The target is a helix-turn-helix transcriptional regulator from Natrialbaceae, a member of a broad family best known for binding DNA. Its chosen surface sets a mixed chemical problem. Helices offer leucine, proline and tyrosine, which favor nonpolar and aromatic partners. Beside them, strands and a loop present acids, arginines and polar groups, which call for matched charges and hydrogen bonds. A small binder must satisfy both kinds of surface at once. The structures and binding effects below are all computed estimates, and only experiments could confirm them.

Target sequence: MTVAETERSTSWSDLSSFQRDVLEAIAHLESSSEESYGLAIQNRLEEHYSDVNPPRLYQNLDALIADGLLERSELDGRTNSYTLTSDARELLEESVHRRAEACGLEVTSTDGGDQ

Starting binder, the first parent sequence: MKYDYSKFSKAELEALSERIEKEMPKSPDKMYALYALSKLISGISLEEAAQGREGEVGFEVIDEFLEAQ

Backbone model:
Amino acid sequence: MTVAETERSTSWSDLSSFQRDVLEAIAHLESSSEESYGLAIQNRLEEHYSDVNPPRLYQNLDALIADGLLERSELDGRTNSYTLTSDARELLEESVHRRAEACGLEVTSTDGGDQ
Amino acid sequence: MKYDYSKFSKAELEALSERIEKEMPKSPDKMYALYALSKLISGISLEEAAQGREGEVGFEVIDEFLEAQ
């Protein structure tokens, strides 16, 4: 057994399609400088889903936290917020590059300028 | 917590969840209440379901909903 391997605890293929969409919704909220709490995430998901019930959402947020892809913090005394970890951002970015390559498209960074 | 939710049957919990779905306006509080109930319905103990902010706020909201009936 090797001493240690550099690896993420979760790969893109381990995620359900809903979990991938949750990560994307949070990424969007973060890029828009919006607070990423349960209702905000639900609202973004409902742009593409007809029914995002709270048990489905929170169970998956908890699973993503357990996988090291999200961190939970207190937004206020009653509400939690969720942020992407560096591992989650890396998974999302890798996914974008794979899809772009498959479609024959180029990816341009949004670093500081894209709009 | 004002009620011993561990004494509610699965059917009673499901009925309560349905009432909250229909009667409460969309809000973070409603979402926590529905999640807390879903844990009990799935067989998670009341002690475990009430842990954390989602659980604590969730059952507080359910208490308030029942008291308003």

Each problem makes one mutation in the current parent sequence. Try to predict the result before reading the solution.

## Variant 1: E54D

Problem: In the binder's helix 4, we make the mutation E to D at position 54. Both residues are acids, but aspartate is shorter. Does length matter here?

Solution: The variant ranks lower in silico, so the parent sequence stays unchanged. Binder E54 hydrogen-bonds to target Y82 while sitting near the like charge of target D62. D54 stays near D62, loses the Y82 bond, and gains a salt bridge with R72 and a hydrogen bond to N80. Binder E64 also gains a salt bridge with R78, but binder R53 loses contacts with R78, T79 and N80. The shorter acid may simply reach a less favorable set of partners.

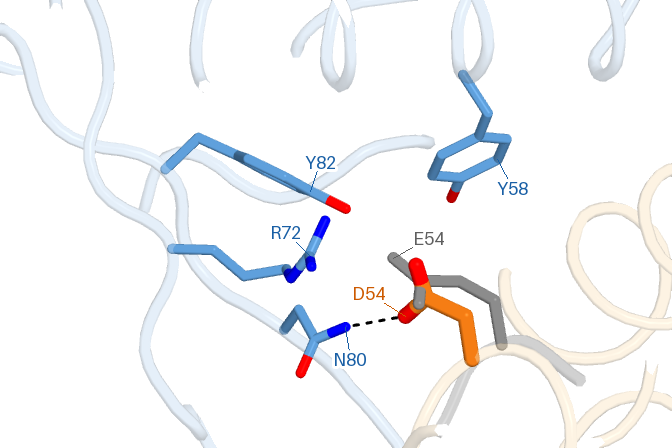
Close-up of E54D with target residues Y58, R72, N80 and Y82; the old side chain is gray, the new one orange and the target's residues blue. Dashes in these pictures mark polar contacts in a single prediction; the description keeps to bonds found in a majority of the models.

## Variant 2: P28D

Problem: At the binder's position 28, in helix 2, we change P to D. What could an acid do here that proline cannot?

Solution: This mutation is predicted to be helpful, and D28 enters the parent sequence. P28 rests against target Y37 and L39. D28 keeps the Y37 contact, adds contacts with G38 and T79, and its side chain hydrogen-bonds to the backbone of G38 and L39. Elsewhere, binder Y32 and R53 lose some contacts, while E64 gains a salt bridge with R78. A likely reason for the gain is that aspartate's side chain can hydrogen-bond, whereas proline's cannot.

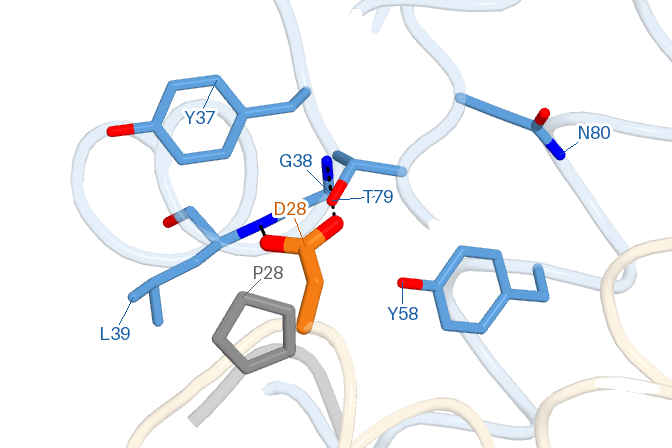
Close-up of P28D with target residues Y37, G38, L39, Y58, T79 and N80.

## Variant 3: M31W

Problem: Position 31 lies in the middle of the binder's helix 2. We mutate M to W there. Is a larger, aromatic side chain an improvement?

Solution: The variant ranks far lower in silico, and M31 stays. In the parent sequence, M31 nestles among target G38, L39, Q42, P54 and Y58. With W31, the model settles on no reliable placement, so there are no new contacts to compare. Tryptophan's bulk may be too much for this crowded spot.

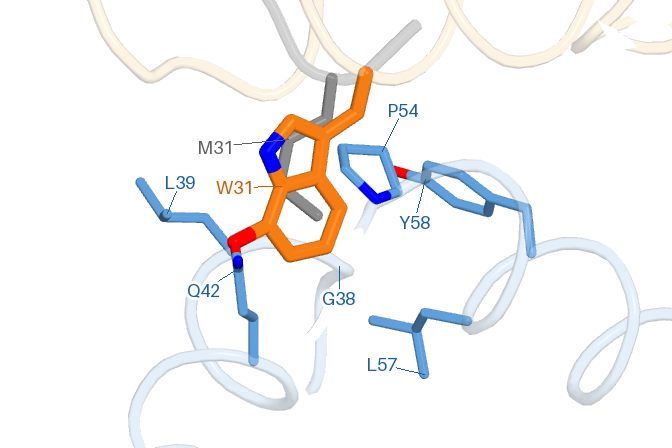
Close-up of M31W with target residues G38, L39, Q42, P54, L57 and Y58.

## Variant 4: M31F

Problem: At the same position, we now change M to F, an aromatic residue smaller than tryptophan. Does the reduced size change the answer?

Solution: The variant is a far poorer predicted binder than the parent sequence, which is kept. Once more the model offers no trustworthy arrangement to replace M31's five target contacts. Since both aromatic replacements fail in the prediction, the site may favor methionine's flexible chain over a rigid ring, though the missing contacts leave this unproven.

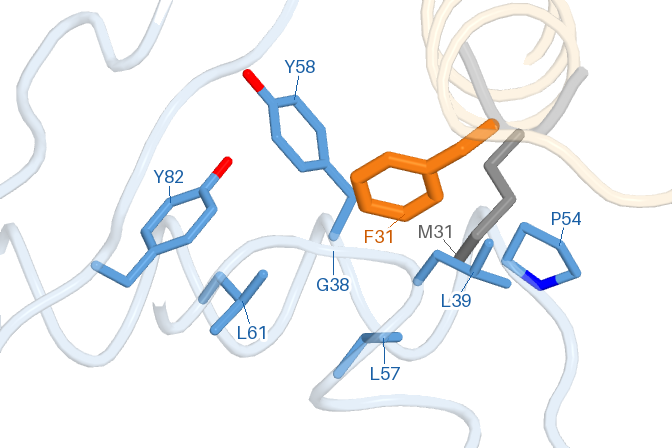
Close-up of M31F with target residues G38, L39, P54, L57, Y58, L61 and Y82.

## Variant 5: Y35H

Problem: Further along helix 2, we mutate Y to H at position 35 of the binder. Can a smaller, more polar ring take tyrosine's place?

Solution: It is predicted to be strongly harmful, and Y35 remains. Y35 lies against target P54, P55, Y58 and Q59, whereas H35 keeps only Y58. Binder D28 also loses its contact with G38. Histidine probably covers this proline-rich patch less well because it is smaller and more polar.

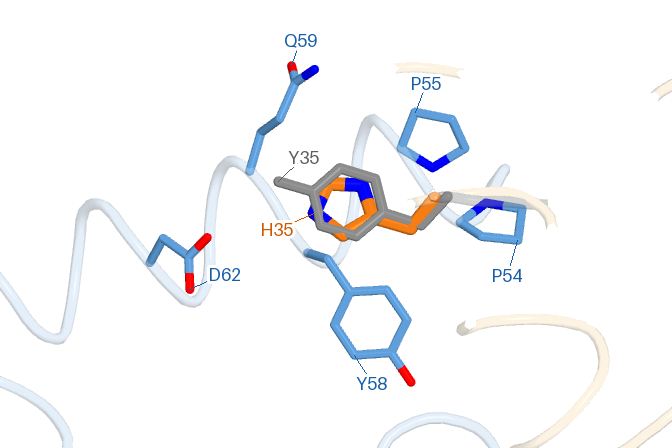
Close-up of Y35H with target residues P54, P55, Y58, Q59 and D62.

## Variant 6: D28Y

Problem: Position 28 now holds aspartate. What follows if D becomes Y, trading a compact charge for a large aromatic ring?

Solution: The variant underperforms the parent sequence by a wide margin in silico, so D28 is retained. D28 touches target Y37, G38 and T79 and hydrogen-bonds to the backbone of G38 and L39. No dependable placement emerges for Y28. The loss of a small, charged hydrogen-bonding group is one plausible cause, and added bulk is another.

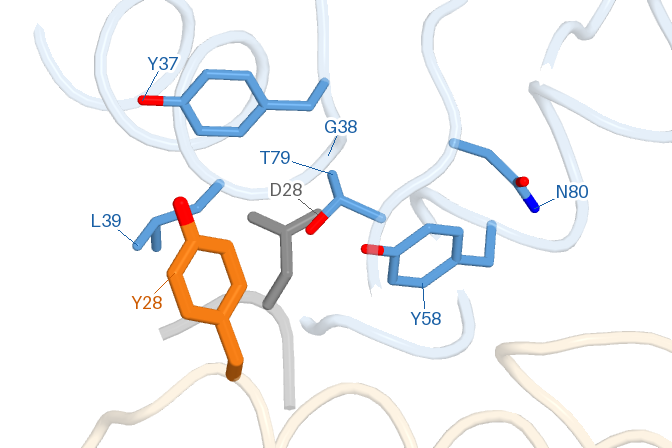
Close-up of D28Y with target residues Y37, G38, L39, Y58, T79 and N80.

## Variant 7: R53I

Problem: In helix 4 of the binder, we change R to I at position 53. The mutation removes a positive charge and supplies a nonpolar side chain. Is that a good exchange?

Solution: The variant outperforms the parent sequence in silico, so I53 is carried forward alongside D28. The result is instructive because R53 gives up a salt bridge with target E74 and hydrogen bonds to N80 and the backbone of G77. I53 instead lies against E74, R78 and N80. Binder Y32 regains contact with T79, while D28 loses its contacts with G38 and T79, including the bond to the G38 backbone. Removing a positive charge from beside target R78 may help offset the lost polar bonds.

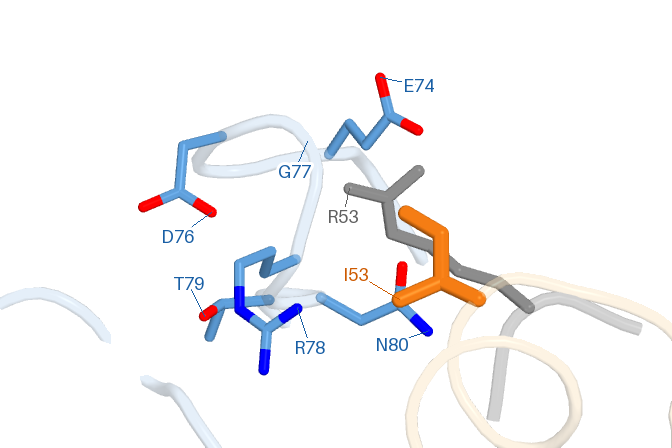
Close-up of R53I with target residues E74, D76, G77, R78, T79 and N80.

## Variant 8: D29E

Problem: We mutate D to E at position 29 in the binder's helix 2, lengthening the side chain but keeping its negative charge. Does the prediction shift?

Solution: The mutation is predicted to be harmless, with a rank about equal to that of the parent sequence, which stays as it is. Either acid forms a salt bridge with target R78, and binder E54 gains a contact with Y58. The preserved charge probably explains the tolerance.

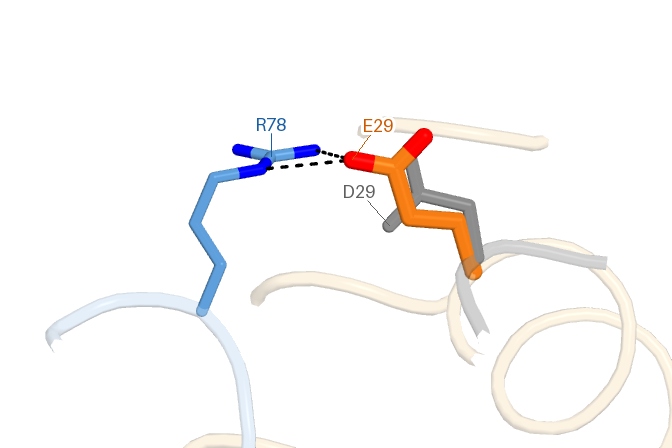
Close-up of D29E with target residue R78.

## Variant 9: I53P

Problem: Returning to position 53, we replace I with P. Both are nonpolar, but this position lies in a helix. Are they interchangeable?

Solution: P53 makes a poorer predicted binder, and I53 stays. The contacts with target E74, R78 and N80 give way to one with R72. Binder K26 loses its hydrogen bond to N43, and Y32 loses T79, although D28 recovers its contacts with G38 and T79. Proline generally fits poorly within helices, which may contribute.

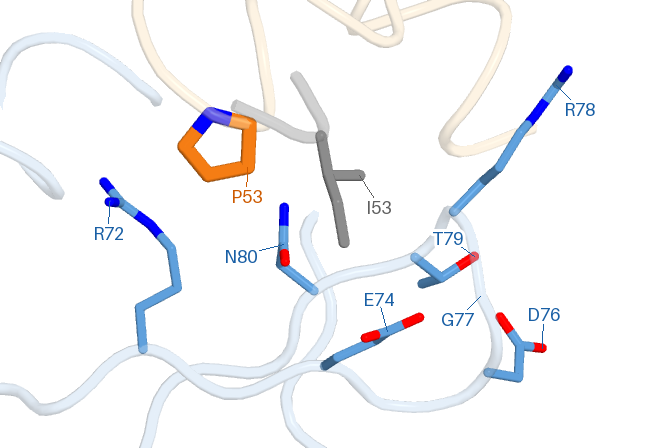
Close-up of I53P with target residues R72, E74, D76, G77, R78, T79 and N80.

## Variant 10: I41R

Problem: At position 41, in the binder's helix 2, we change I to R. Does adding a positive charge alter predicted binding?

Solution: It ranks level with the parent sequence, which is unchanged. Neither I41 nor R41 holds a steady contact with the target, so the new charge has no clear partner there.

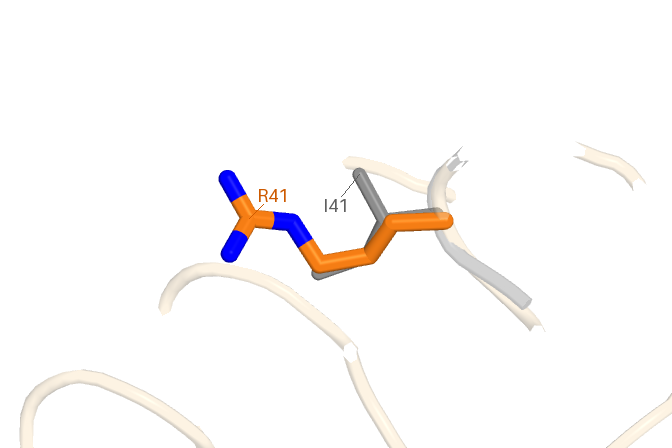
Close-up of I41R, where no target residue is close enough to be drawn.

## Variant 11: Y3F

Problem: Near the start of the binder, in a loop, Y becomes F at position 3. Does losing this hydroxyl matter?

Solution: The prediction barely distinguishes the two, and Y3 stays. Neither side chain contacts the target steadily, so no interface bond depends on this hydroxyl.

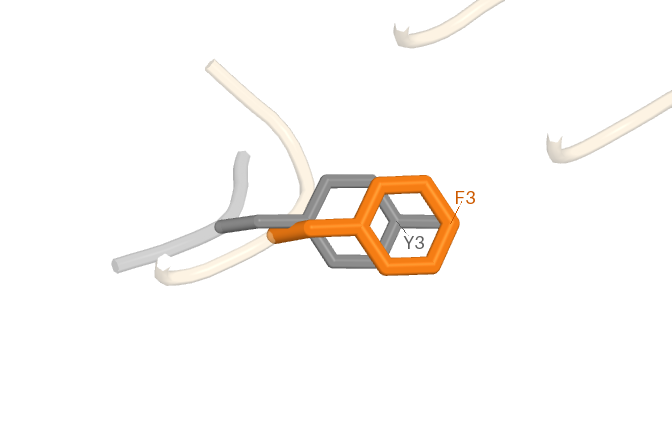
Close-up of Y3F, where no target residue is close enough to be drawn.

## Variant 12: S45P

Problem: We mutate S to P at position 45, in a binder loop. Will a more rigid residue be tolerated?

Solution: It is predicted to be harmless, and the parent sequence keeps S45. Neither residue has a lasting target contact. A loop can often accept proline more readily than a helix can.

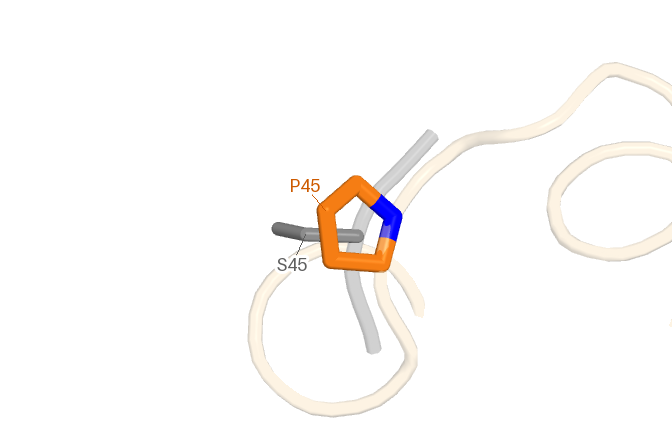
Close-up of S45P, where no target residue is close enough to be drawn.

## Variant 13: Y32F

Problem: Another hydroxyl is removed, this time in helix 2, by changing Y to F at position 32 of the binder. Should we expect the same result as at position 3?

Solution: No: this variant ranks far lower in silico, and Y32 is kept. Y32 touches target Y58 and T79, and its side chain hydrogen-bonds to the backbone of N80. F32 retains only Y58. Binder E54 gains a contact with Y58 and a hydrogen bond to N80, apparently without compensating. The lost hydroxyl, and with it the hydrogen bond, is the likeliest cause.

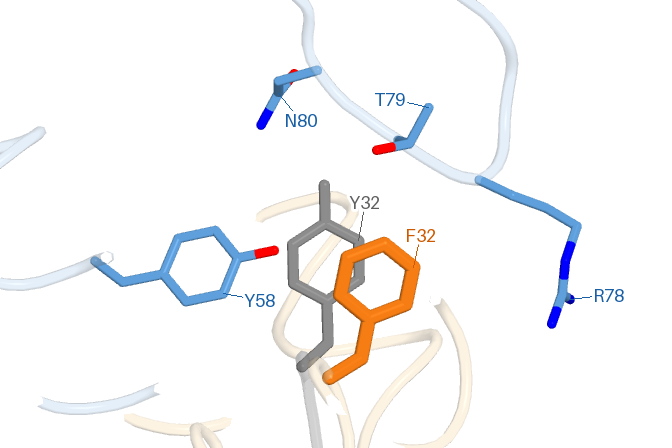
Close-up of Y32F with target residues Y58, R78, T79 and N80.

## Variant 14: E23Q

Problem: At position 23 in the binder's helix 1, E becomes Q. Does removing this negative charge count?

Solution: Predicted binding is essentially unchanged, so E23 stays. Neither version makes a steady contact with the target, which fits the neutral result.

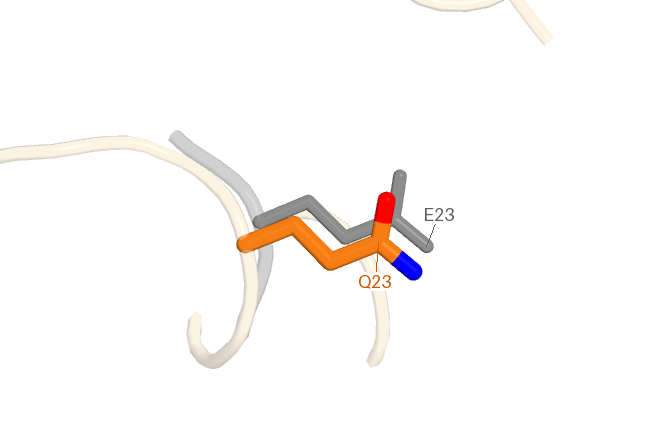
Close-up of E23Q, where no target residue is close enough to be drawn.

## Variant 15: L34A

Problem: We trim L to A at position 34 of helix 2. How much does the smaller nonpolar side chain cost?

Solution: Apparently very little: the variant performs on a par with the parent sequence in silico, and L34 remains. Both residues touch target P54, so alanine seems to supply enough nonpolar surface here.

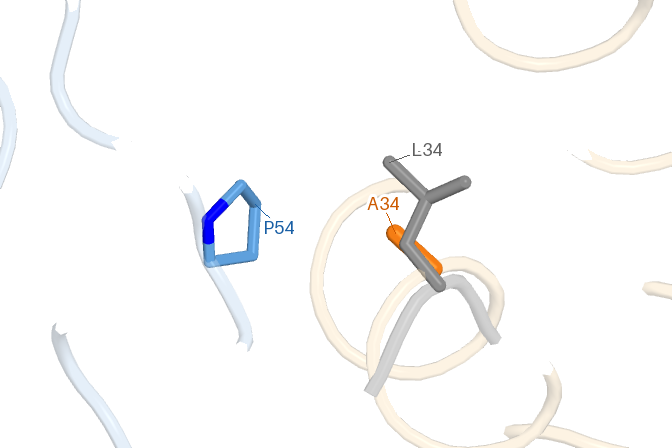
Close-up of L34A with target residue P54.

## Variant 16: V57E

Problem: Target R78 lies near the binder's position 57, in helix 4. We mutate V to E. Does another acid strengthen the match?

Solution: The mutation is predicted to be harmful, and V57 stays. V57 rests against R78. E57 does too, and adds a salt bridge, but binder D29 and E60 both lose theirs with the same arginine. The new acid probably competes for a charge that is already satisfied.

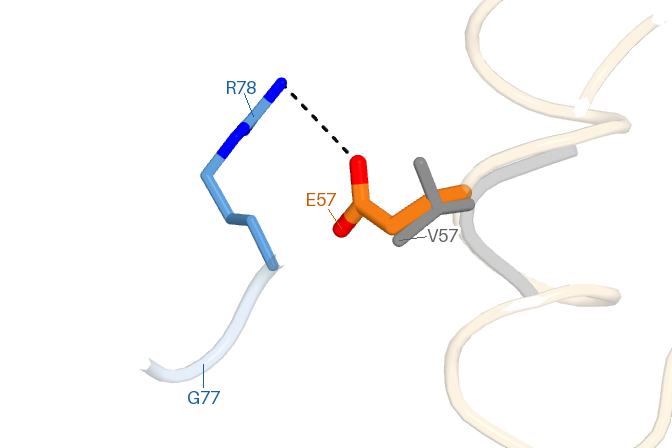
Close-up of V57E with target residues G77 and R78.

## Variant 17: I53S

Problem: At position 53, we exchange I for S, a small polar residue. Can a hydrogen bond replace nonpolar contact?

Solution: The variant ranks below the parent sequence in silico, so I53 is retained. S53 hydrogen-bonds to target N80 but gives up the contacts with E74 and R78. Binder D28 regains G38 and T79, yet the prediction still falls. Serine's small size probably leaves too little contact.

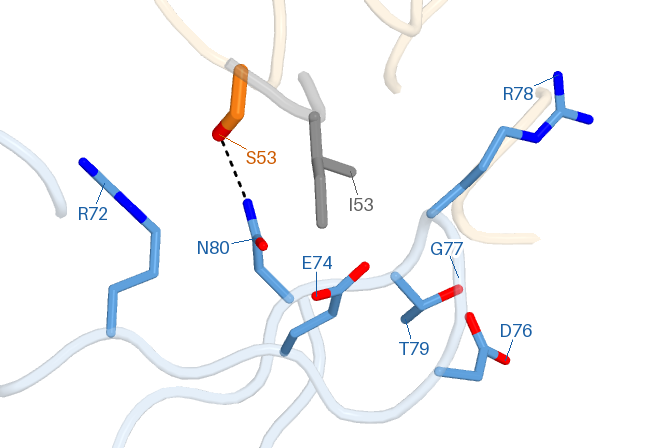
Close-up of I53S with target residues R72, E74, D76, G77, R78, T79 and N80.

## Variant 18: I53Q

Problem: Now I becomes Q at position 53, giving a polar side chain much longer than serine's. Does the extra length rescue the swap?

Solution: It does not; Q53 underperforms in silico, and the parent sequence stands. Q53 also hydrogen-bonds to target N80 while losing isoleucine's other contacts. Binder D28 regains a bond to the G38 backbone and contact with T79, and E54 bonds to N80. Together with serine's result, this suggests that nonpolar character matters at position 53.

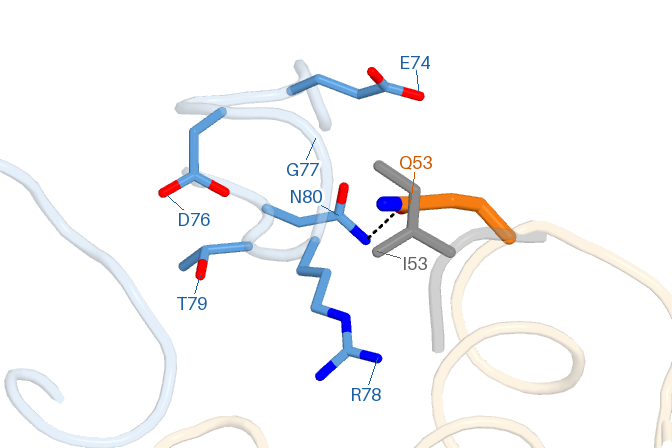
Close-up of I53Q with target residues E74, D76, G77, R78, T79 and N80.

## The final sequence

The best design carries two mutations, P28D and R53I, and ranks far higher in silico than the starting binder.

Final sequence: MKYDYSKFSKAELEALSERIEKEMPKSDDKMYALYALSKLISGISLEEAAQGIEGEVGFEVIDEFLEAQ

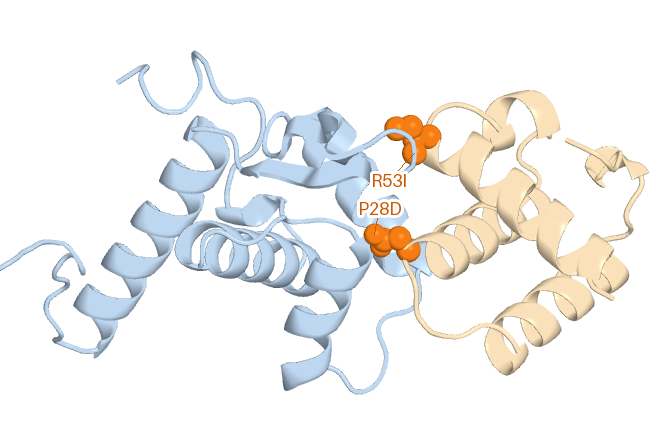
The whole final complex, with the target pale blue, the binder pale orange and the side chains that differ from the start shown as orange spheres.

## What this target wants from a binder

The predictions favor a binder whose helix 2 carries most of the interface. Position 31 wants methionine among target L39, P54 and Y58; both larger aromatics tested there fare far worse. Position 32 wants tyrosine, whose hydroxyl appears important near N80. Position 35 also favors tyrosine, against P55 and Y58, over histidine. At position 28, aspartate outranks both proline and tyrosine, probably through hydrogen bonds to the target's backbone. Position 34 needs only a modest nonpolar side chain beside P54.

Helix 4 completes the site. Position 53 favors isoleucine over arginine, proline, serine and glutamine, so hydrogen bonding alone seems a poor substitute for nonpolar contact. Position 54 prefers glutamate to the shorter aspartate, though this was tested only in the starting sequence. Around R78, an acid of either length serves at position 29, while valine suits position 57 better than another acid. K26, which pairs with E46, was never varied, so its importance remains untested.

The predictions advise against crowding position 31, removing the hydroxyl at position 32, or adding acids around an arginine that already has partners. Positions 3, 23, 41 and 45, which lack steady target contacts, tolerate the single changes tried and offer little obvious leverage.